# Substitutions in an antibody Fv directed at a DUF6434 protein

The target is a DUF6434 domain-containing protein from Hyphomicrobiales.

Target sequence: MNAFDWHADPISWATPITKSYRNTQNVRRYFTRECGDTFRFDRSFMAWLKDGREKTMRDAADEWIRRQAEKRKA

Starting Fv, numbered sequentially along each chain: VH: QVQLQQSGAELMKPGASVKISCKATGYTFTRDFMEWVKQRPGHGLEWIGEINPYSGKANYNEKFKGKATFTADTSSNTAYMQLSSLTSEDSAVYYCARGGSPRSGGKFYWGQGTSVTVSS VL: DIKMTQSPSSMYASLGERVTITCKASQDIVKFLSWFQQKPGKSPKTLIYRTSNLADGVPSRFSGSGSGQDYSLTISSLEYEDMGIYYCLQSFSKPYTFGSGTKLEIK

Predicted structure:
Amino acid sequence: MNAFDWHADPISWATPITKSYRNTQNVRRYFTRECGDTFRFDRSFMAWLKDGREKTMRDAADEWIRRQAEKRKA
Amino acid sequence: QVQLQQSGAELMKPGASVKISCKATGYTFTRDFMEWVKQRPGHGLEWIGEINPYSGKANYNEKFKGKATFTADTSSNTAYMQLSSLTSEDSAVYYCARGGSPRSGGKFYWGQGTSVTVSS
Amino acid sequence: DIKMTQSPSSMYASLGERVTITCKASQDIVKFLSWFQQKPGKSPKTLIYRTSNLADGVPSRFSGSGSGQDYSLTISSLEYEDMGIYYCLQSFSKPYTFGSGTKLEIK
């Protein structure tokens, strides 16, 4: 019933990315935990994350990791 | 202690449907996907699909679309898989598995399995 | 679908021996590779996730390594309780796919 609180609610893999998404300290902790200390909110990644297509926080972590792997190949 | 308790063995006739339950305890049910896996002797393990208990949305392996249907009941912390139009190919042990914590993708916590036997 | 080629399909090894099991993915799976052990009559048990992370309660003689398409599970010194079937799983791309399994028997 209550909307997801991006500042305080526990974020997990199953957490959907909705229109209420915000770049909070809670979100930063999730990405640092899943992706490592090199995680940054970069412009290209955030544009993809907020593009309105259906995805979860699992999809977001996986996509960031994939993007870093591609950068290392370049 | 993460525990996934599955319903008991089923002996079924061809053409019938069966619904397997998977009750979760020891973690917050809506935080992780529930995975479903099929194991036939000599065929190893096959991923059937998963359900997001938070949203109720499922992702199916294309091979099992139309065969398997996932639901989740957050009031009882129980995931369900229904198998329809049973054939002998559906005789297997079926597992539910929790997909892992936010830090540990692919760190499955497995149920004990449910044997389904479809007699000819 | 990503094909996982697991080898060997079966093997015999002696107590104390170093055992290595491999999985090759048909494409880069970016270290999204897990290892499971299944003993007769039991459900699978997670050994390793994300290539090299040891699951809770798993003995330190188990280790995992790899990158790209090539991954391995190593048992540094085989013990009797390690007998069973080992599976890899890629969780990079749906559908998730398992290797065909390696049956480990102790002579």

All structures and binding effects described here are computed, not measured.

## Heavy-chain S101Y

Heavy-chain Ser101, in CDR-H3, only grazes the target's Trp13 and Glu34. The predicted affinity conferred by S101Y roughly equals that of the starting design. Tyrosine packs against both residues, but the extra contact brings no evident benefit, and serine stays.

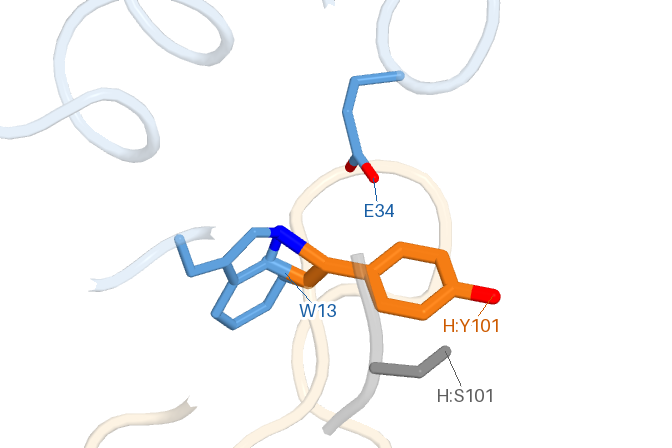
Heavy-chain S101Y beside target Trp13 and Glu34, with the old side chain in gray, the new one in orange and target residues in blue. These views use one predicted model apiece and draw its polar contacts as dashes; the text follows the consensus of the predictions, so the two can differ.

## Light-chain V30E

Light-chain Val30, in CDR-L1, lightly touches Ile65 and Ala69 on a target helix. Set against the starting design, the V30E variant shows inferior predicted binding. No reliable pose emerges, but a carboxylate is plausibly a poor partner for these nonpolar side chains. Valine is retained.

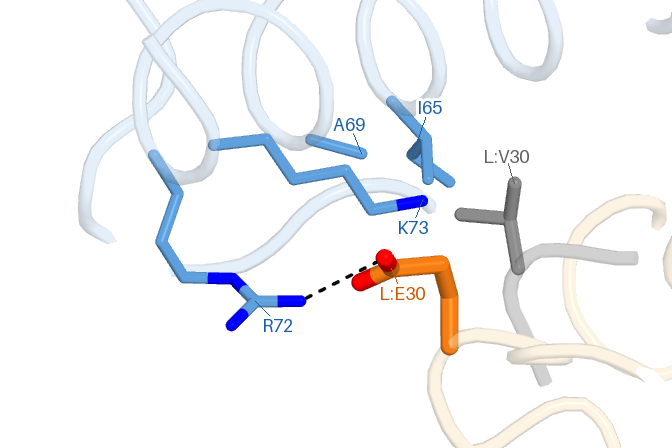
Light-chain V30E with target Ile65, Ala69, Arg72 and Lys73.

## Heavy-chain Y54K

Heavy-chain Tyr54, in CDR-H2, packs against Pro16 in a target loop. Introducing Y54K greatly decreases predicted affinity, and the variant is discarded. Its placement is uncertain. Aromatic rings stack well on proline, and a flexible, charged lysine probably cannot supply the same flat surface.

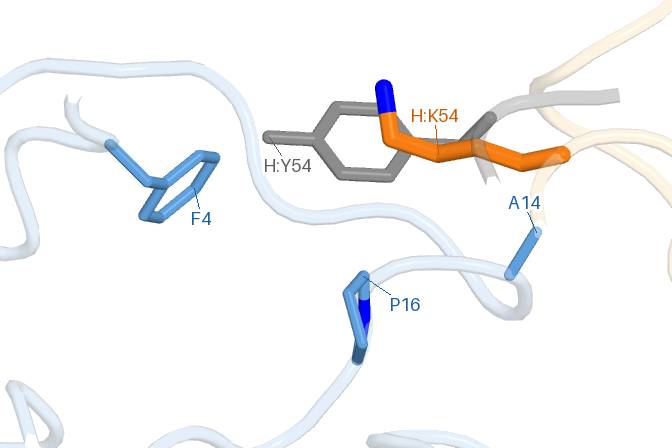
Heavy-chain Y54K with target Phe4, Ala14 and Pro16.

## Light-chain D28S

Light-chain Asp28, in CDR-L1, makes marginal contact with the target's Lys73. The computed verdict on D28S is detrimental, so aspartate remains. The model gives no dependable pose, though serine may forfeit an attraction to the lysine, since opposite charges interact even without close packing.

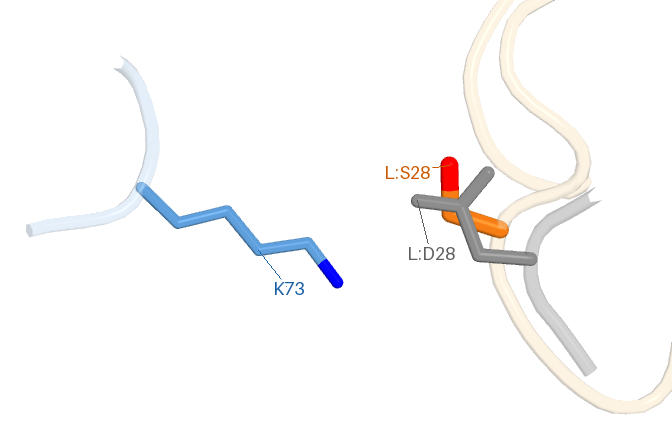
Light-chain D28S with target Lys73.

## Heavy-chain G105V

Heavy-chain Gly105, in CDR-H3, brushes the target's Trp13. When the binder is altered by G105V, its modelled grip loosens. The new contacts cannot be assigned with confidence. A branched side chain may crowd the loop or restrict a backbone shape that glycine permits, and the substitution is dropped.

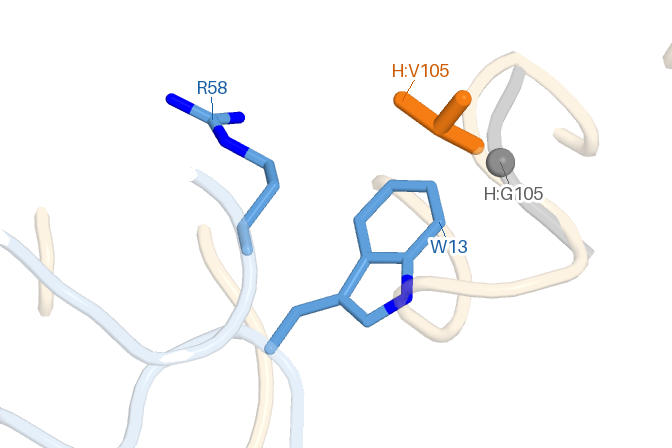
Heavy-chain G105V, laid onto the earlier pose, with target Trp13 and Arg58.

## Heavy-chain F33Y

Heavy-chain Phe33, in CDR-H1, packs against the target's Trp13, Ala14 and Arg58. The affinity predicted for F33Y trails far behind that of the best design so far, still the starting Fv. Tyrosine adds only a hydroxyl, yet the variant has no trustworthy pose. The site may lack either room or a hydrogen-bond partner for that group.

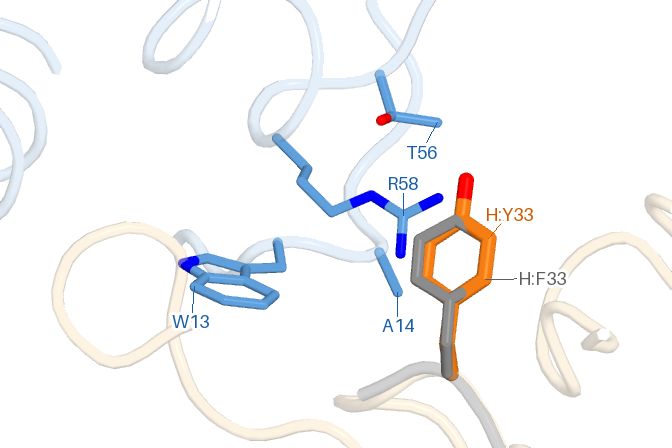
Heavy-chain F33Y, laid onto the earlier pose, with target Trp13, Ala14, Thr56 and Arg58.

## Heavy-chain D32V

Heavy-chain Asp32, also in CDR-H1, sits at the edge of contact with the target's Ser12, Trp13 and Ala14. Compared with the best design so far, D32V is predicted to bind less well and is set aside. With no secure pose, and so little contact to lose, the cause is unclear.

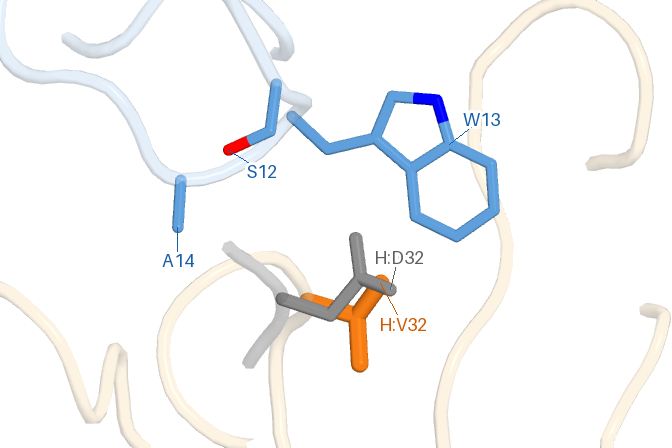
Heavy-chain D32V with target Ser12, Trp13 and Ala14.

## Heavy-chain P102Y+G105R

In CDR-H3, heavy-chain Pro102 rests on the target's Ser12, Trp13, Tyr30 and Glu34, while Gly105 skims Trp13. Introducing P102Y+G105R decreases predicted affinity, and neither substitution is kept. The pose is unresolved, and the blame cannot be divided. Replacing both proline and glycine with large residues could reshape the loop, and G105V has already suggested that position 105 dislikes bulk.

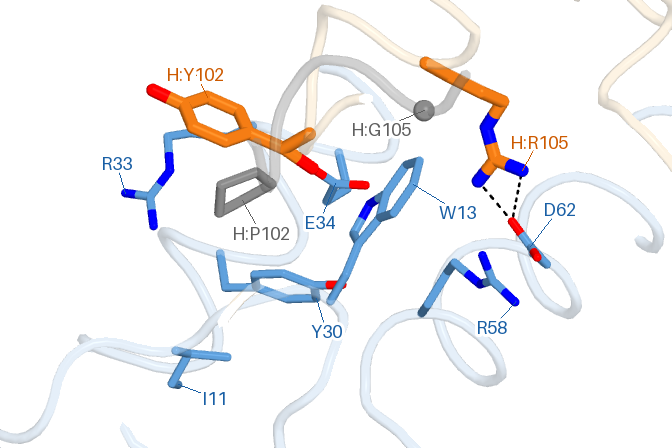
Heavy-chain P102Y+G105R with target residues including Trp13, Tyr30, Glu34 and Arg58.

## Heavy-chain Y54P

Heavy-chain Tyr54, the partner of the target's Pro16, is now replaced by proline. The model judges Y54P strongly detrimental and cannot place the variant reliably, so tyrosine stays. Proline may distort the backbone, but the simplest explanation shared with Y54K is loss of the aromatic ring.

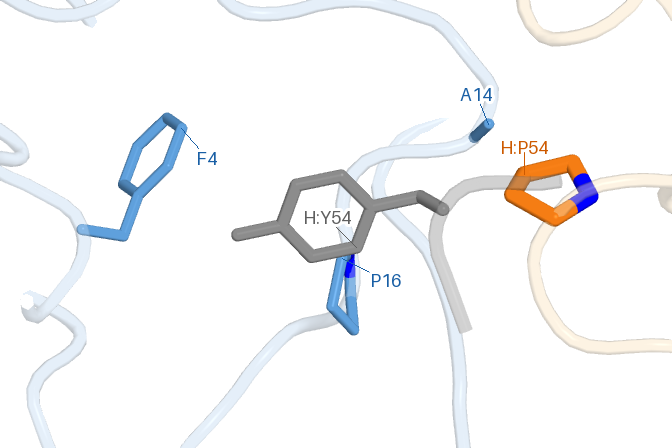
Heavy-chain Y54P with target Phe4, Ala14 and Pro16.

## Heavy-chain N52G

Heavy-chain Asn52, in CDR-H2, packs against the target's Ala14 and hydrogen-bonds to its backbone. With N52G, the binder's predicted grip loosens greatly, and the variant is rejected. Although its pose is uncertain, glycine has no side chain to make that bond and probably leaves a gap.

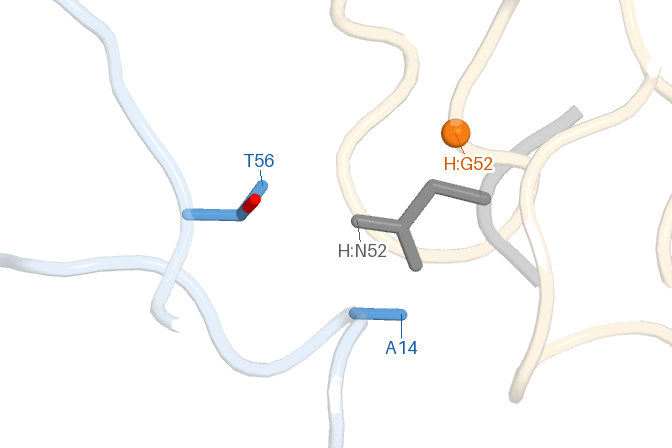
Heavy-chain N52G with target Ala14 and Thr56.

## Heavy-chain G106R

Heavy-chain Gly106, in CDR-H3, has only faint contact with the target's Trp13. The predicted affinity conferred by G106R exceeds that of the starting Fv, making this variant the best design so far. The arginine makes no consistent contact with the target in this model, so its contacts do not explain the gain.

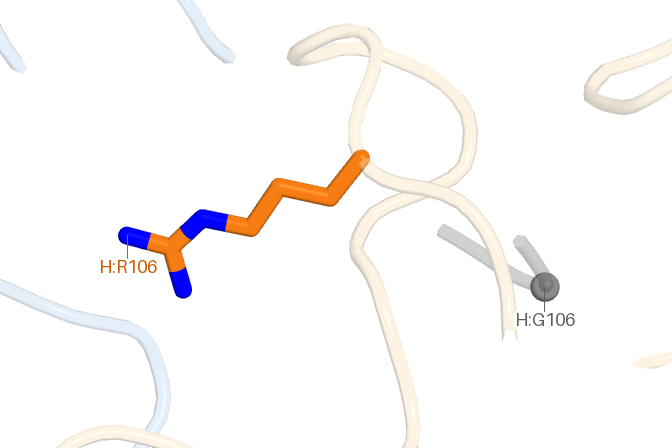
Heavy-chain G106R, with the old binder laid onto the new pose and no target residue close enough to be drawn.

## Light-chain F92D

Light-chain Phe92, in CDR-L3, packs against Arg66 on a target helix. Set against the G106R design, the variant that adds F92D shows superior predicted binding, and both substitutions are carried forward.

Asp92 forms a salt bridge and a backbone hydrogen bond with Arg66. Elsewhere, heavy-chain Phe33 gains packing against the target's Thr56. The likely lesson is that this arginine is better served by an opposite charge than by an aromatic surface.

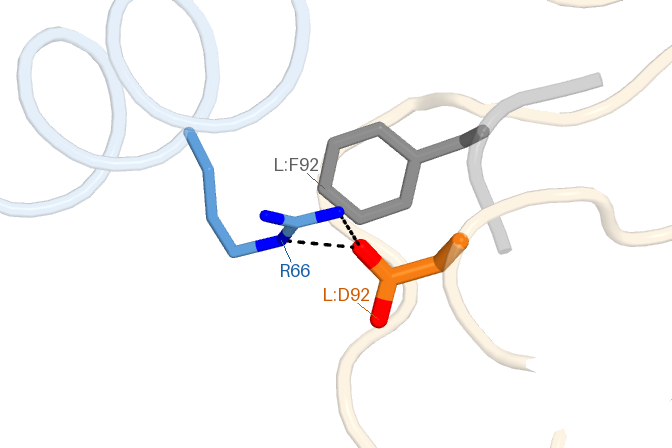
Light-chain F92D with target Arg66.

## Heavy-chain G100S+R106G

Heavy-chain Gly100 just reaches the target's Trp13. In the model of the best design so far, heavy-chain Arg106 now forms a salt bridge with the target's Asp62 and packs against its Arg58, despite their like charges. Introducing G100S+R106G leaves predicted affinity about unchanged, and the pair is not adopted.

Ser100 touches Trp13 only lightly, and Gly106 has no consistent contact. Heavy-chain Ser104 gains hydrogen bonds to the target's Glu34, while Pro102 loses its packing there, and contacts shift in CDR-H1 too. Gains and losses may cancel, but the effects of the two substitutions cannot be separated.

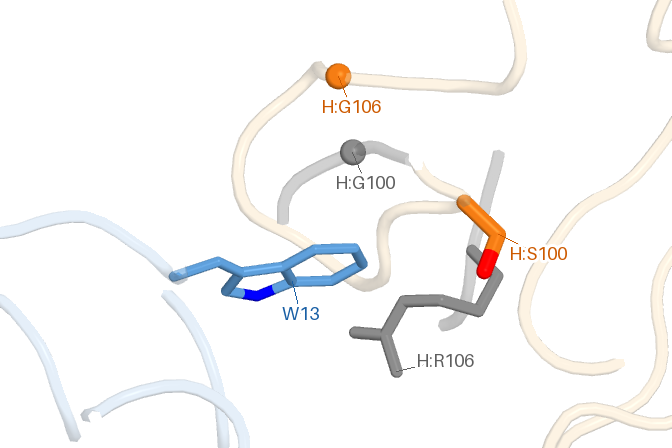
Heavy-chain G100S+R106G, with the old binder laid onto the new pose, beside target Trp13.

## Heavy-chain G100S+S101Y

In the best design so far, heavy-chain Gly100 grazes the target's Trp13 and Ser101 packs against it. The computed verdict on G100S+S101Y is beneficial, and both substitutions are kept.

Both new residues pack against Trp13. Tyr101 also makes a backbone hydrogen bond with Trp13, and packs against and hydrogen-bonds to the target's Arg58. Heavy-chain Ser104 gains a hydrogen bond to the target's Asp62, while Pro102 gives up contact with target Glu34, Arg58 and Ala61.

Tyrosine plausibly suits this site because it offers both a ring and a polar group. Yet S101Y alone was about neutral in the starting Fv, so the gain may depend on Ser100, the earlier substitutions, or both.

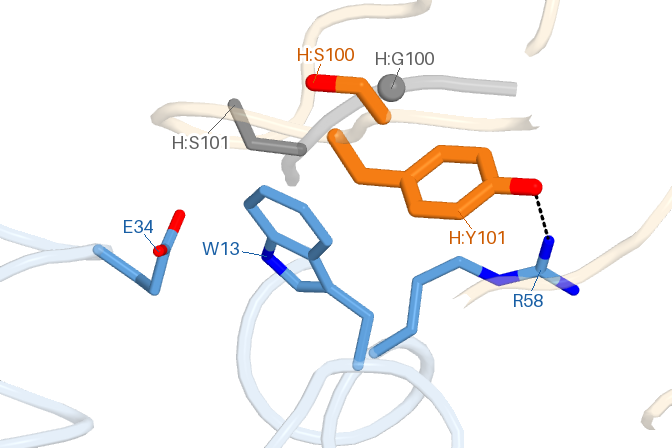
Heavy-chain G100S+S101Y with target Trp13, Glu34 and Arg58.

## Heavy-chain Y54F+G99Q

Heavy-chain Tyr54 still lies against the target's Pro16, whereas Gly99, in CDR-H3, has no regular target contact. Altering the binder by Y54F+G99Q loosens its predicted grip, so the pair is dropped.

Phe54 preserves the packing on Pro16, and Gln99 scarcely reaches the target's Trp13. Heavy-chain Tyr101 loses its contacts with target Arg58, and Asp32 its packing on Trp13. Glutamine may disturb CDR-H3, but a cost from the missing hydroxyl at position 54 cannot be excluded.

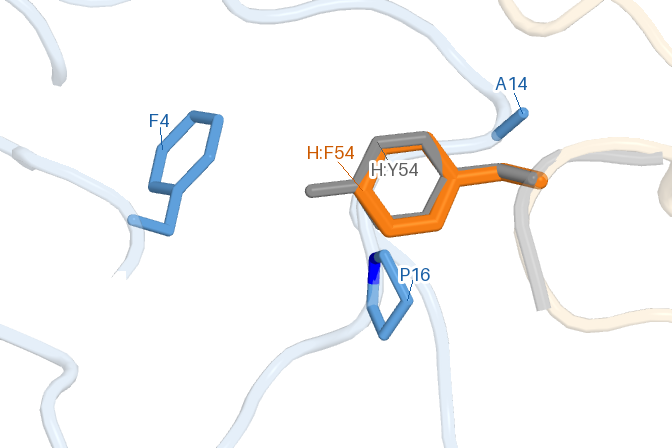
Heavy-chain Y54F with target Phe4, Ala14 and Pro16.

## The resulting design

The best design overall carries heavy-chain G100S+S101Y+G106R and light-chain F92D. It is predicted to bind far better than the starting Fv, and its interface is modelled with confidence.

Final sequence: VH: QVQLQQSGAELMKPGASVKISCKATGYTFTRDFMEWVKQRPGHGLEWIGEINPYSGKANYNEKFKGKATFTADTSSNTAYMQLSSLTSEDSAVYYCARGSYPRSGRKFYWGQGTSVTVSS VL: DIKMTQSPSSMYASLGERVTITCKASQDIVKFLSWFQQKPGKSPKTLIYRTSNLADGVPSRFSGSGSGQDYSLTISSLEYEDMGIYYCLQSDSKPYTFGSGTKLEIK

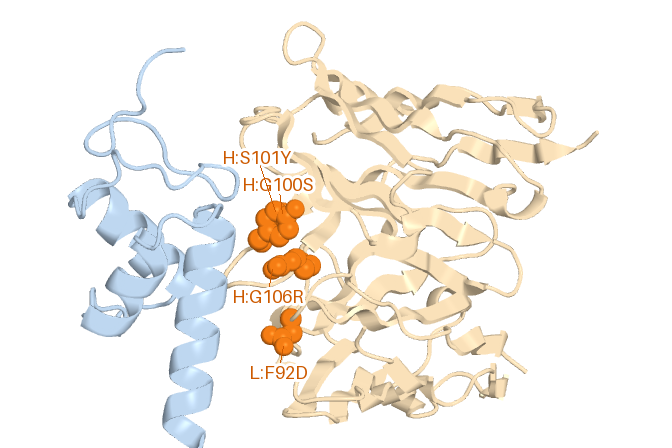
The final complex, with the target in pale blue, the binder in pale orange and side chains that differ from the start as orange spheres.

## What the target wants from a binder

Along the target loop from Pro10 to Pro16, the predictions favor close packing and backbone hydrogen bonds. On the heavy chain, this means phenylalanine at 33, asparagine at 52 to bond with target Ala14, and an aromatic ring at 54, with tyrosine the best supported. Heavy-chain Arg31 also bonds to this loop, while Asp32, Ser100, Tyr101 and Pro102 gather around the target's Trp13.

On the target's helices, the predictions favor complementary charge. Light-chain Asp92 pairs with target Arg66, and Asp28 with Lys73 in the final model. Heavy-chain Arg106 pairs with target Asp62, although a variant lacking it, with Ser100 added, fared about as well. Heavy-chain Glu35 and Glu50 form salt bridges with target Arg58 but were never varied. The nonpolar patch around target Ile65 is met by light-chain Phe32, with Val30 preferred to glutamate nearby.

The predictions disfavor a hydroxyl on the ring at heavy-chain 33, valine at 32, glycine at 52, and lysine or proline at 54, as well as loss of the charge at light-chain 28. Within CDR-H3, they favor keeping Gly99, Pro102 and Gly105, though only Gly105 was tested alone.